Client: The target is a putative RelE-like toxin protein from Acetobacter.

Target sequence: MSLYSVDMLDAAKKELAALPKTENNQIIKRLIKLQHNPHIPALALSGNLAGCYEIKLRTAGIRAVYSVDDGKMTLLVIAIGKRERKQVYKTASDRFNE

Starting nanobody: QVQLVESGGGLVQAGGSLRLSCAASGSIFSIDVTGWYRQAPGKQRELVAAIDILSIEDYADSVKGRFTISRDNAKNTVYLQMNSLKPGDTAVYYCNLLAKENGEEGDYWGQGTQVTVSS

Structure prediction before any mutation:
Amino acid sequence: MSLYSVDMLDAAKKELAALPKTENNQIIKRLIKLQHNPHIPALALSGNLAGCYEIKLRTAGIRAVYSVDDGKMTLLVIAIGKRERKQVYKTASDRFNE
Amino acid sequence: QVQLVESGGGLVQAGGSLRLSCAASGSIFSIDVTGWYRQAPGKQRELVAAIDILSIEDYADSVKGRFTISRDNAKNTVYLQMNSLKPGDTAVYYCNLLAKENGEEGDYWGQGTQVTVSS
Repeated sequence: MSLYSVDMLDAAKKELAALPKTENNQIIKRLIKLQHNPHIPALALSGNLAGCYEIKLRTAGIRAVYSVDDGKMTLLVIAIGKRERKQVYKTASDRFNE
Repeated sequence: QVQLVESGGGLVQAGGSLRLSCAASGSIFSIDVTGWYRQAPGKQRELVAAIDILSIEDYADSVKGRFTISRDNAKNTVYLQMNSLKPGDTAVYYCNLLAKENGEEGDYWGQGTQVTVSS
């Protein structure tokens, strides 16, 4: 049975490592679940992030943005940060559209 | 417009149980995360439990093993089962919903329900 692999941009790895342990674990729990099916329509982003999805945590307003490559069976984490002032989405858009 | 109504609070002796309910109504496009917060006098509001669209549950360390969050999508209702209650659980409990309404993300709060745990 095939699962999507999880990969992360180097900048996203640093952002994950900077989270407190609780939020770090909450993101990891969701990535593990998403390996079985990363295409969740309700989590889909639009505009400059069309083709990406988000993970939402209640804790500290943390968001993670990821994309999916079905050909490589890979979920790529692009950015992790706070939703405040849409900063995480601006960061993700810059990285995704590079 | 999304509205949240909490119920199920009250006075209970230590070791007892309560079940809180939060019913959501209005034009809900999607529900992304729902949860319970609490605030005791003189303290900041803190997250107690949350359940997301993936059905993953998150709990504050202080309530793990004692509280269980669940939801009934048919009723647009989320529950908090609170067991083995302690005086330190005394607080106003608030329901919170992150949902999309007409394509825009909204952060919605209930009015709160008082839980008082006596020794």

Consultant: Every structure and outcome here is a computational prediction, with no assay behind it.

Client: What does the first step, binder swaps L54→Q and E105→Q, do?

Consultant: L54 rests against target R30, K33, L34 and I40; E105 forms salt bridges with target K56, R63 and R83. The variant ranks far worse, with no reliable pose. Losing hydrophobic packing, charge pairing or both could be responsible. The starting design remains our template, the best so far.

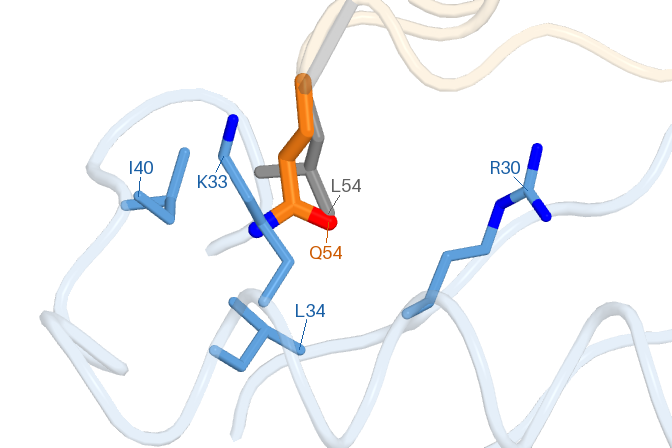
L54→Q overlaid on the template's pose, with the old side chain gray, the new orange, and target R30, K33, L34 and I40 blue. The close-ups each come from a single predicted structure, whose polar contacts are dashed; some don't hold up in repeat predictions, and the text doesn't count them.

Client: What about S30→N with V33→I?

Consultant: S30 has no lasting contact, and V33 touches target R58. This ranks better and becomes the template. Binder N30 stays free, while I33 spans target K56, L57 and R58, so its extra carbon probably improves packing.

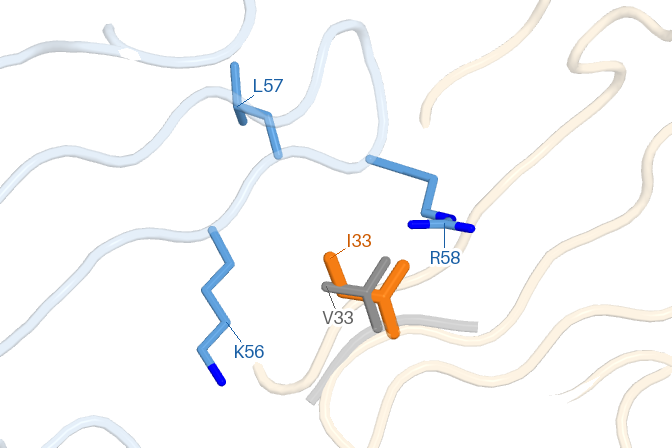
V33→I beside target K56, L57 and R58.

Client: And D32→V with N96→Y?

Consultant: D32 pairs with target K56, and N96 hydrogen-bonds to target R58. Predicted binding is weaker. The valine only grazes the target and the tyrosine finds no steady partner; either lost polar contact might matter.

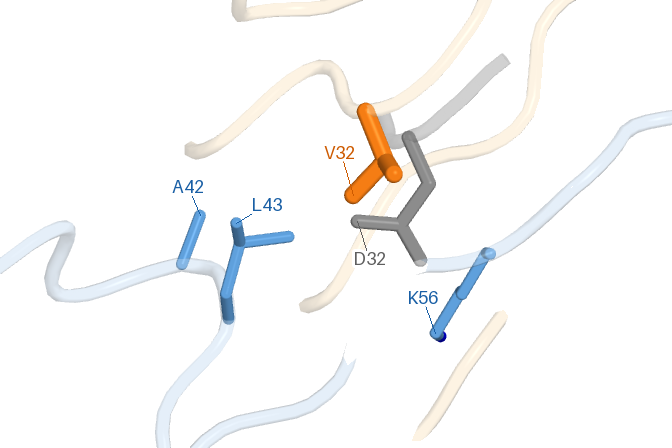
D32→V near target A42, L43 and K56.

Client: How do I53→F and I56→L fare?

Consultant: I53 sits on target A42 and L43, and I56 on the target helix at K29, R30 and K33. The result is a much poorer predicted binder with no trustworthy placement. Both swaps stay hydrophobic, which suggests that shape matters here.

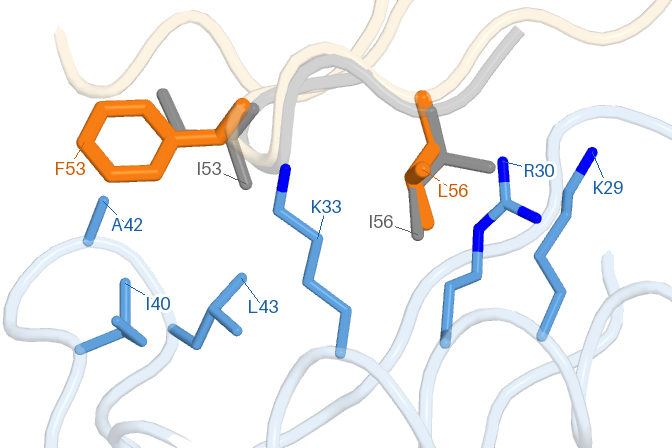
I56→L and I53→F among target K29, R30, K33, A42 and L43.

Client: Next, I33→T and E57→T?

Consultant: I33 covers target K56 through R58, and E57 has a backbone hydrogen bond to target K29. The pair ranks worse. Binder T33 merely brushes target R58 and T57 loses steady contact, so reduced coverage is a plausible cause.

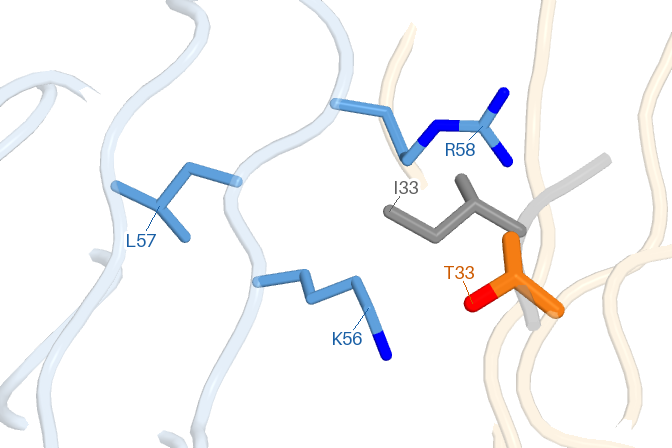
I33→T beside target K56, L57 and R58.

Client: What happens with D52→E and N96→D?

Consultant: D52 forms a salt bridge with target R30, and N96 a hydrogen bond with target R58. Predicted binding is far weaker. Yet both new side chains form salt bridges with those same partners, so the contacts don't explain the drop.

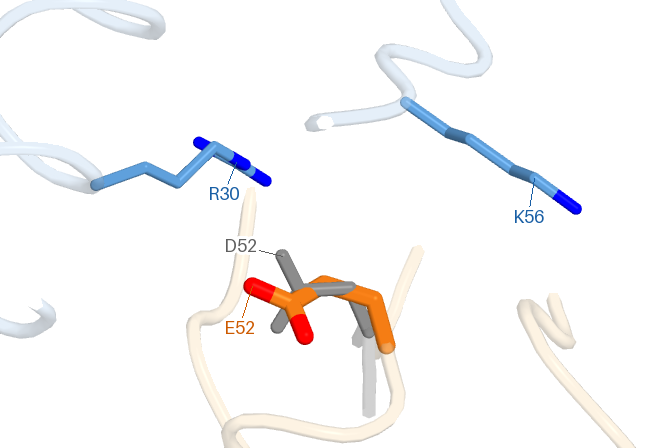
D52→E with target R30 and K56.

Client: And D52→T with L54→Q?

Consultant: D52 pairs with target R30, while L54 lies against target R30, L34 and I40. This step ranks far worse, leaving the pose uncertain. L54→Q also featured in the first step, casting suspicion on it, though the missing charge could matter too.

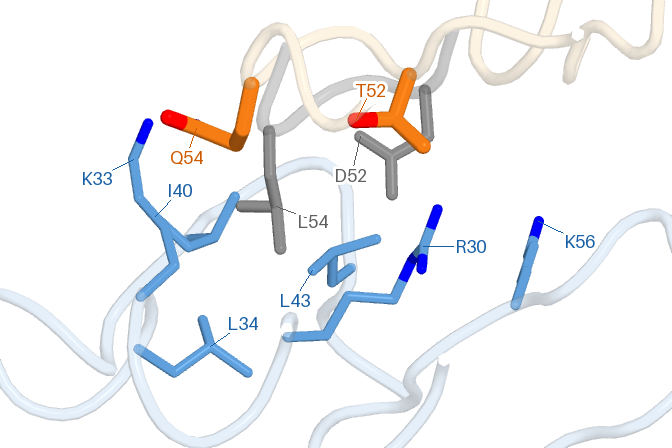
L54→Q and D52→T overlaid on the template's pose near target R30, K33, L34 and I40.

Client: What about D58→E and L98→D?

Consultant: Binder D58 touches target Q26 and pairs with K29 and R30; binder L98 only skims target K56, R58 and R63. Predicted binding is stronger, making this the template. Binder E58 keeps the R30 bridge and reaches target L57, R58 and T59, hydrogen-bonding to the R58 and T59 backbone and the T59 side chain. Binder D98 forms salt bridges with target K56 and R58. Longer reach and better charge matching may both contribute.

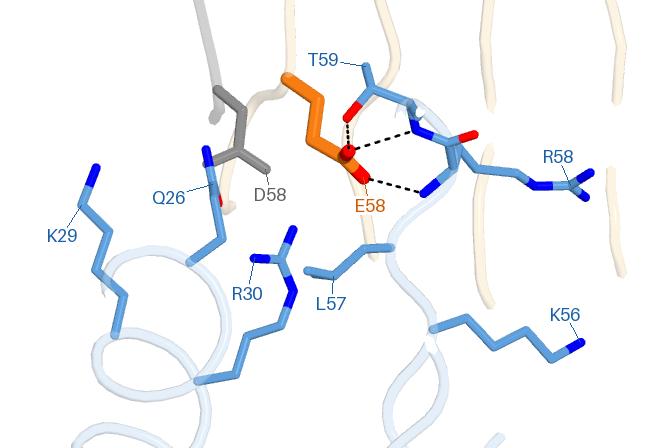
D58→E among target Q26, K29, R30, L57, R58 and T59.

Client: Suppose we take D52→L, N96→E and D98→E.

Consultant: D52 pairs with target R30, N96 now just grazes target R58, and D98 bridges target K56 and R58. The variant is a far poorer predicted binder and cannot be placed reliably. A lost salt bridge or crowding by longer acids could explain it.

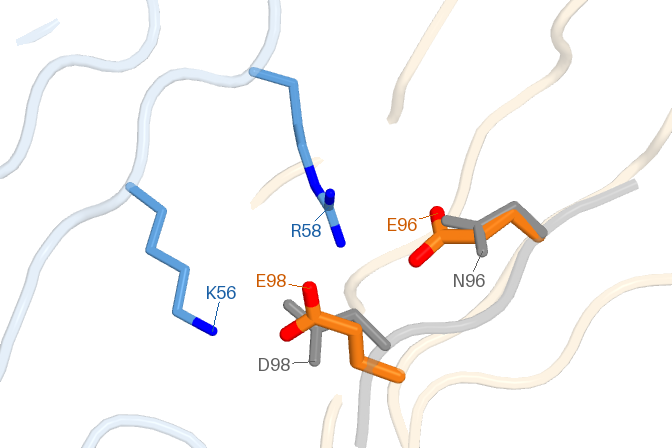
D98→E and N96→E overlaid on the template's pose by target K56 and R58.

Client: How about D32→H and K100→S?

Consultant: D32 pairs with target K56; K100 pairs with target E54 and hydrogen-bonds to the target's A44 backbone. This ranks worse. Both new residues hydrogen-bond to K56, and the histidine also engages target A42, but perhaps that cannot replace the lysine's contacts.

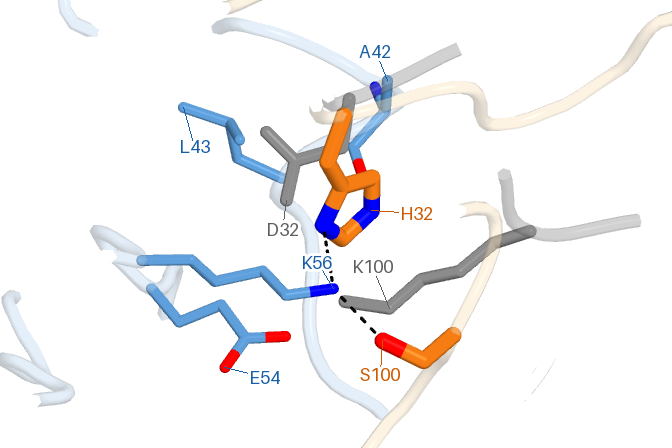
K100→S and D32→H near target A42, E54 and K56, with the template overlaid on the new pose.

Client: And I33→Q with E57→N?

Consultant: I33 leans on target K56 and R58, and E57 now has a backbone hydrogen bond to target Q26. Predicted binding weakens. Binder Q33 still touches R58 and bonds to the K56 backbone, while binder N57 hardly reaches Q26. As with threonine, a polar residue at 33 may pack less well.

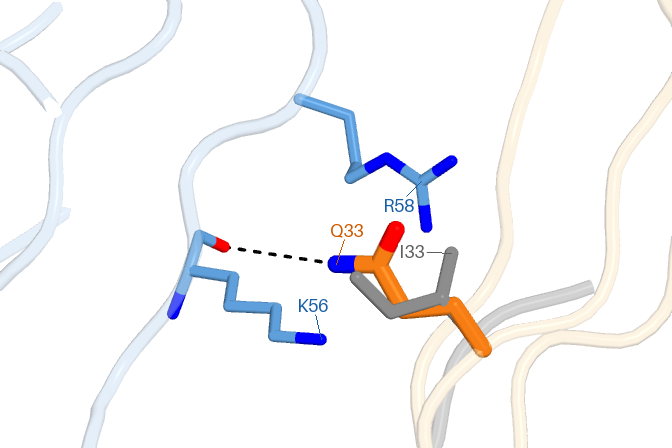
I33→Q beside target K56 and R58.

Client: What do D32→N, K100→R and E104→I give?

Consultant: D32 pairs with target K56, K100 engages target E54 and A44, and E104 has no steady partner. They give a better predicted binder, which becomes the template. Binder R100 keeps the lysine's contacts and adds packing and a backbone hydrogen bond at target A42. Binder N32 gives up the salt bridge and I104 stays free, so arginine's broader hydrogen-bonding group is the likeliest contributor, though it isn't tested alone.

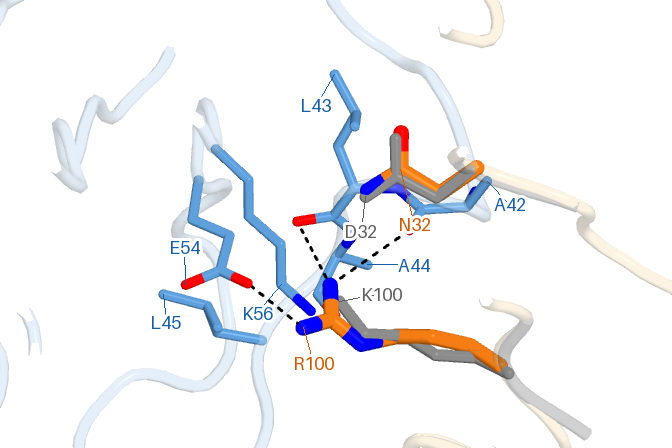
K100→R and D32→N among target A42, A44, E54 and K56.

Client: Then I31→F and G103→K?

Consultant: I31 lightly touches target A42, as G103 does target S46. The step ranks far worse. Neither replacement holds a contact, and binder N30 loses target P41 and A42 while I33 loses target K56. The added bulk may reshape the binder's loops.

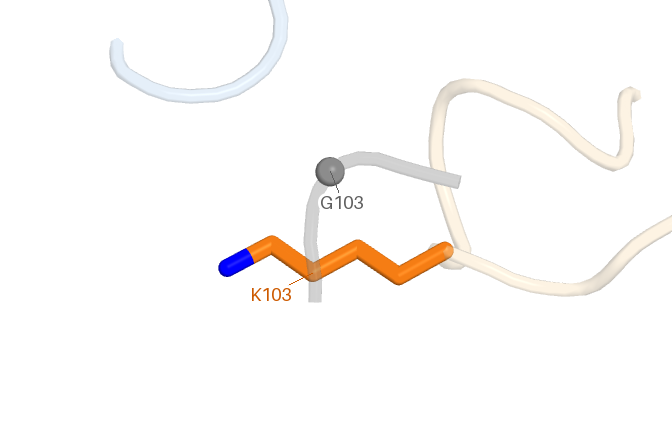
G103→K with the template overlaid on the new pose and no target residue near enough to draw.

Client: What about I56→L, E58→L and D98→H?

Consultant: I56 lies along target K29, R30 and K33; E58 links target R30 with L57 through T59; D98 pairs with target K56 and R58. Predicted binding is much weaker, and no dependable pose emerges. Removing acids from this basic surface probably hurts, and I56→L may too.

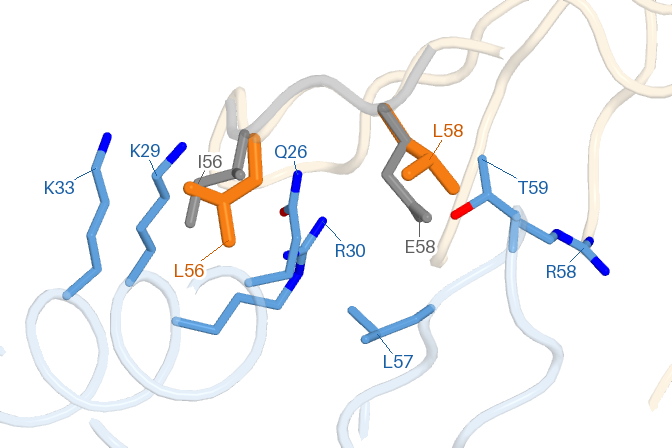
E58→L and I56→L overlaid on the template's pose near target K29, R30, K33, R58 and T59.

Client: And E58→F, D98→L and R100→F?

Consultant: E58 pairs with target R30, D98 with target K56 and R58, and R100 with target E54. This ranks far worse, without a credible pose. The likely reason is that hydrophobic side chains cannot supply those salt bridges.

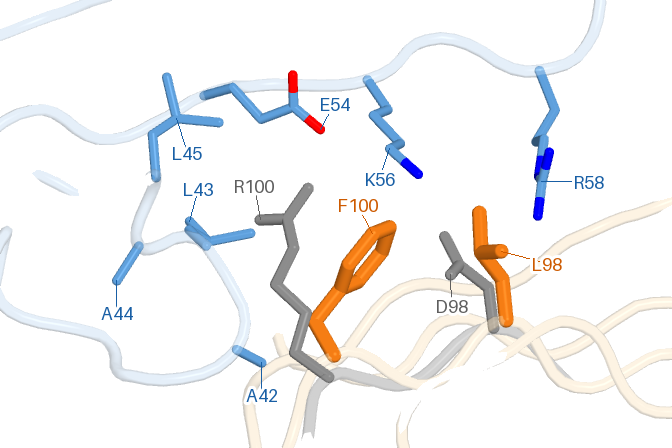
R100→F and D98→L overlaid on the template's pose near target A42, A44, E54, K56 and R58.

Client: How do N32→L and E58→W fare?

Consultant: N32 skims target A42, L43 and K56, while E58 holds target R30 and L57 through T59. The variant is a much poorer predicted binder. The leucine meets target A42 and the tryptophan target T59, but that packing apparently cannot replace the glutamate's polar network.

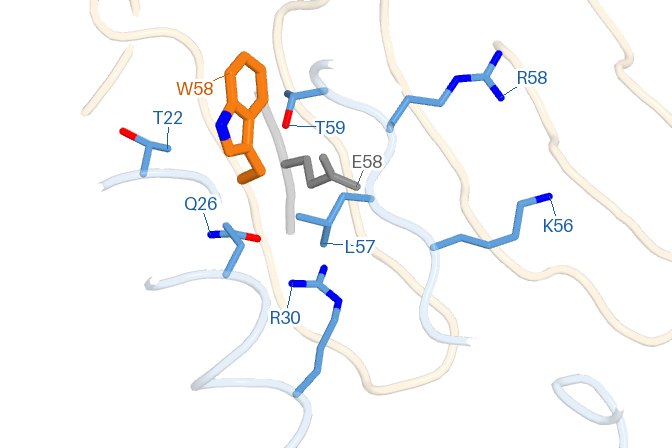
E58→W among target Q26, R30, L57, R58 and T59.

Client: Which design is best overall?

Consultant: The template carrying S30→N, D32→N, V33→I, D58→E, L98→D, K100→R and E104→I. It ranks far better than the start, and its interface is predicted with confidence.

Its sequence: QVQLVESGGGLVQAGGSLRLSCAASGSIFNINITGWYRQAPGKQRELVAAIDILSIEEYADSVKGRFTISRDNAKNTVYLQMNSLKPGDTAVYYCNLDARENGIEGDYWGQGTQVTVSS

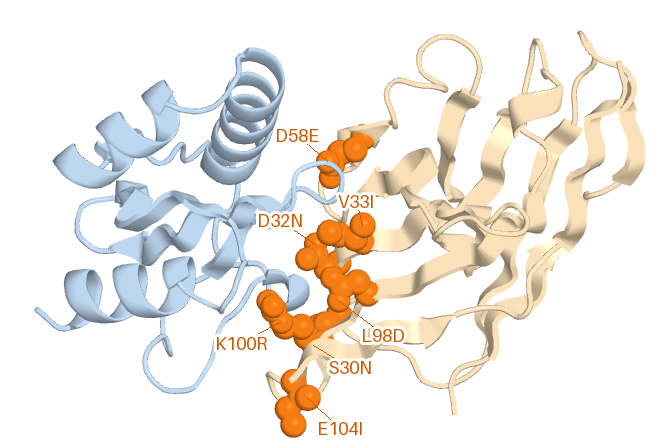
The final complex, with the target pale blue, the binder pale orange and side chains that differ from the start as orange spheres.

Client: So what does this target want from a binder?

Consultant: The predictions favor well-placed acids facing its basic residues: binder D52 and E58 at target R30, with E58 also reaching the loop at target T59, and binder D98 at target K56 and R58. They favor arginine at binder position 100, meeting target E54 and the A42 and A44 backbone. Aliphatic side chains supply packing: binder I33 against target K56 and R58, I53 against target I40, and L54 and I56 along the target helix around R30 and K33.

They disfavor variants with polar residues at binder 33 or 54, hydrophobic ones at 58, replacements for D52, or extra bulk at 31, 53 or 103. Added acid isn't automatically useful, since both variants with one at binder 96 rank far worse. Because the swaps all come in groups, each single-position preference remains an inference.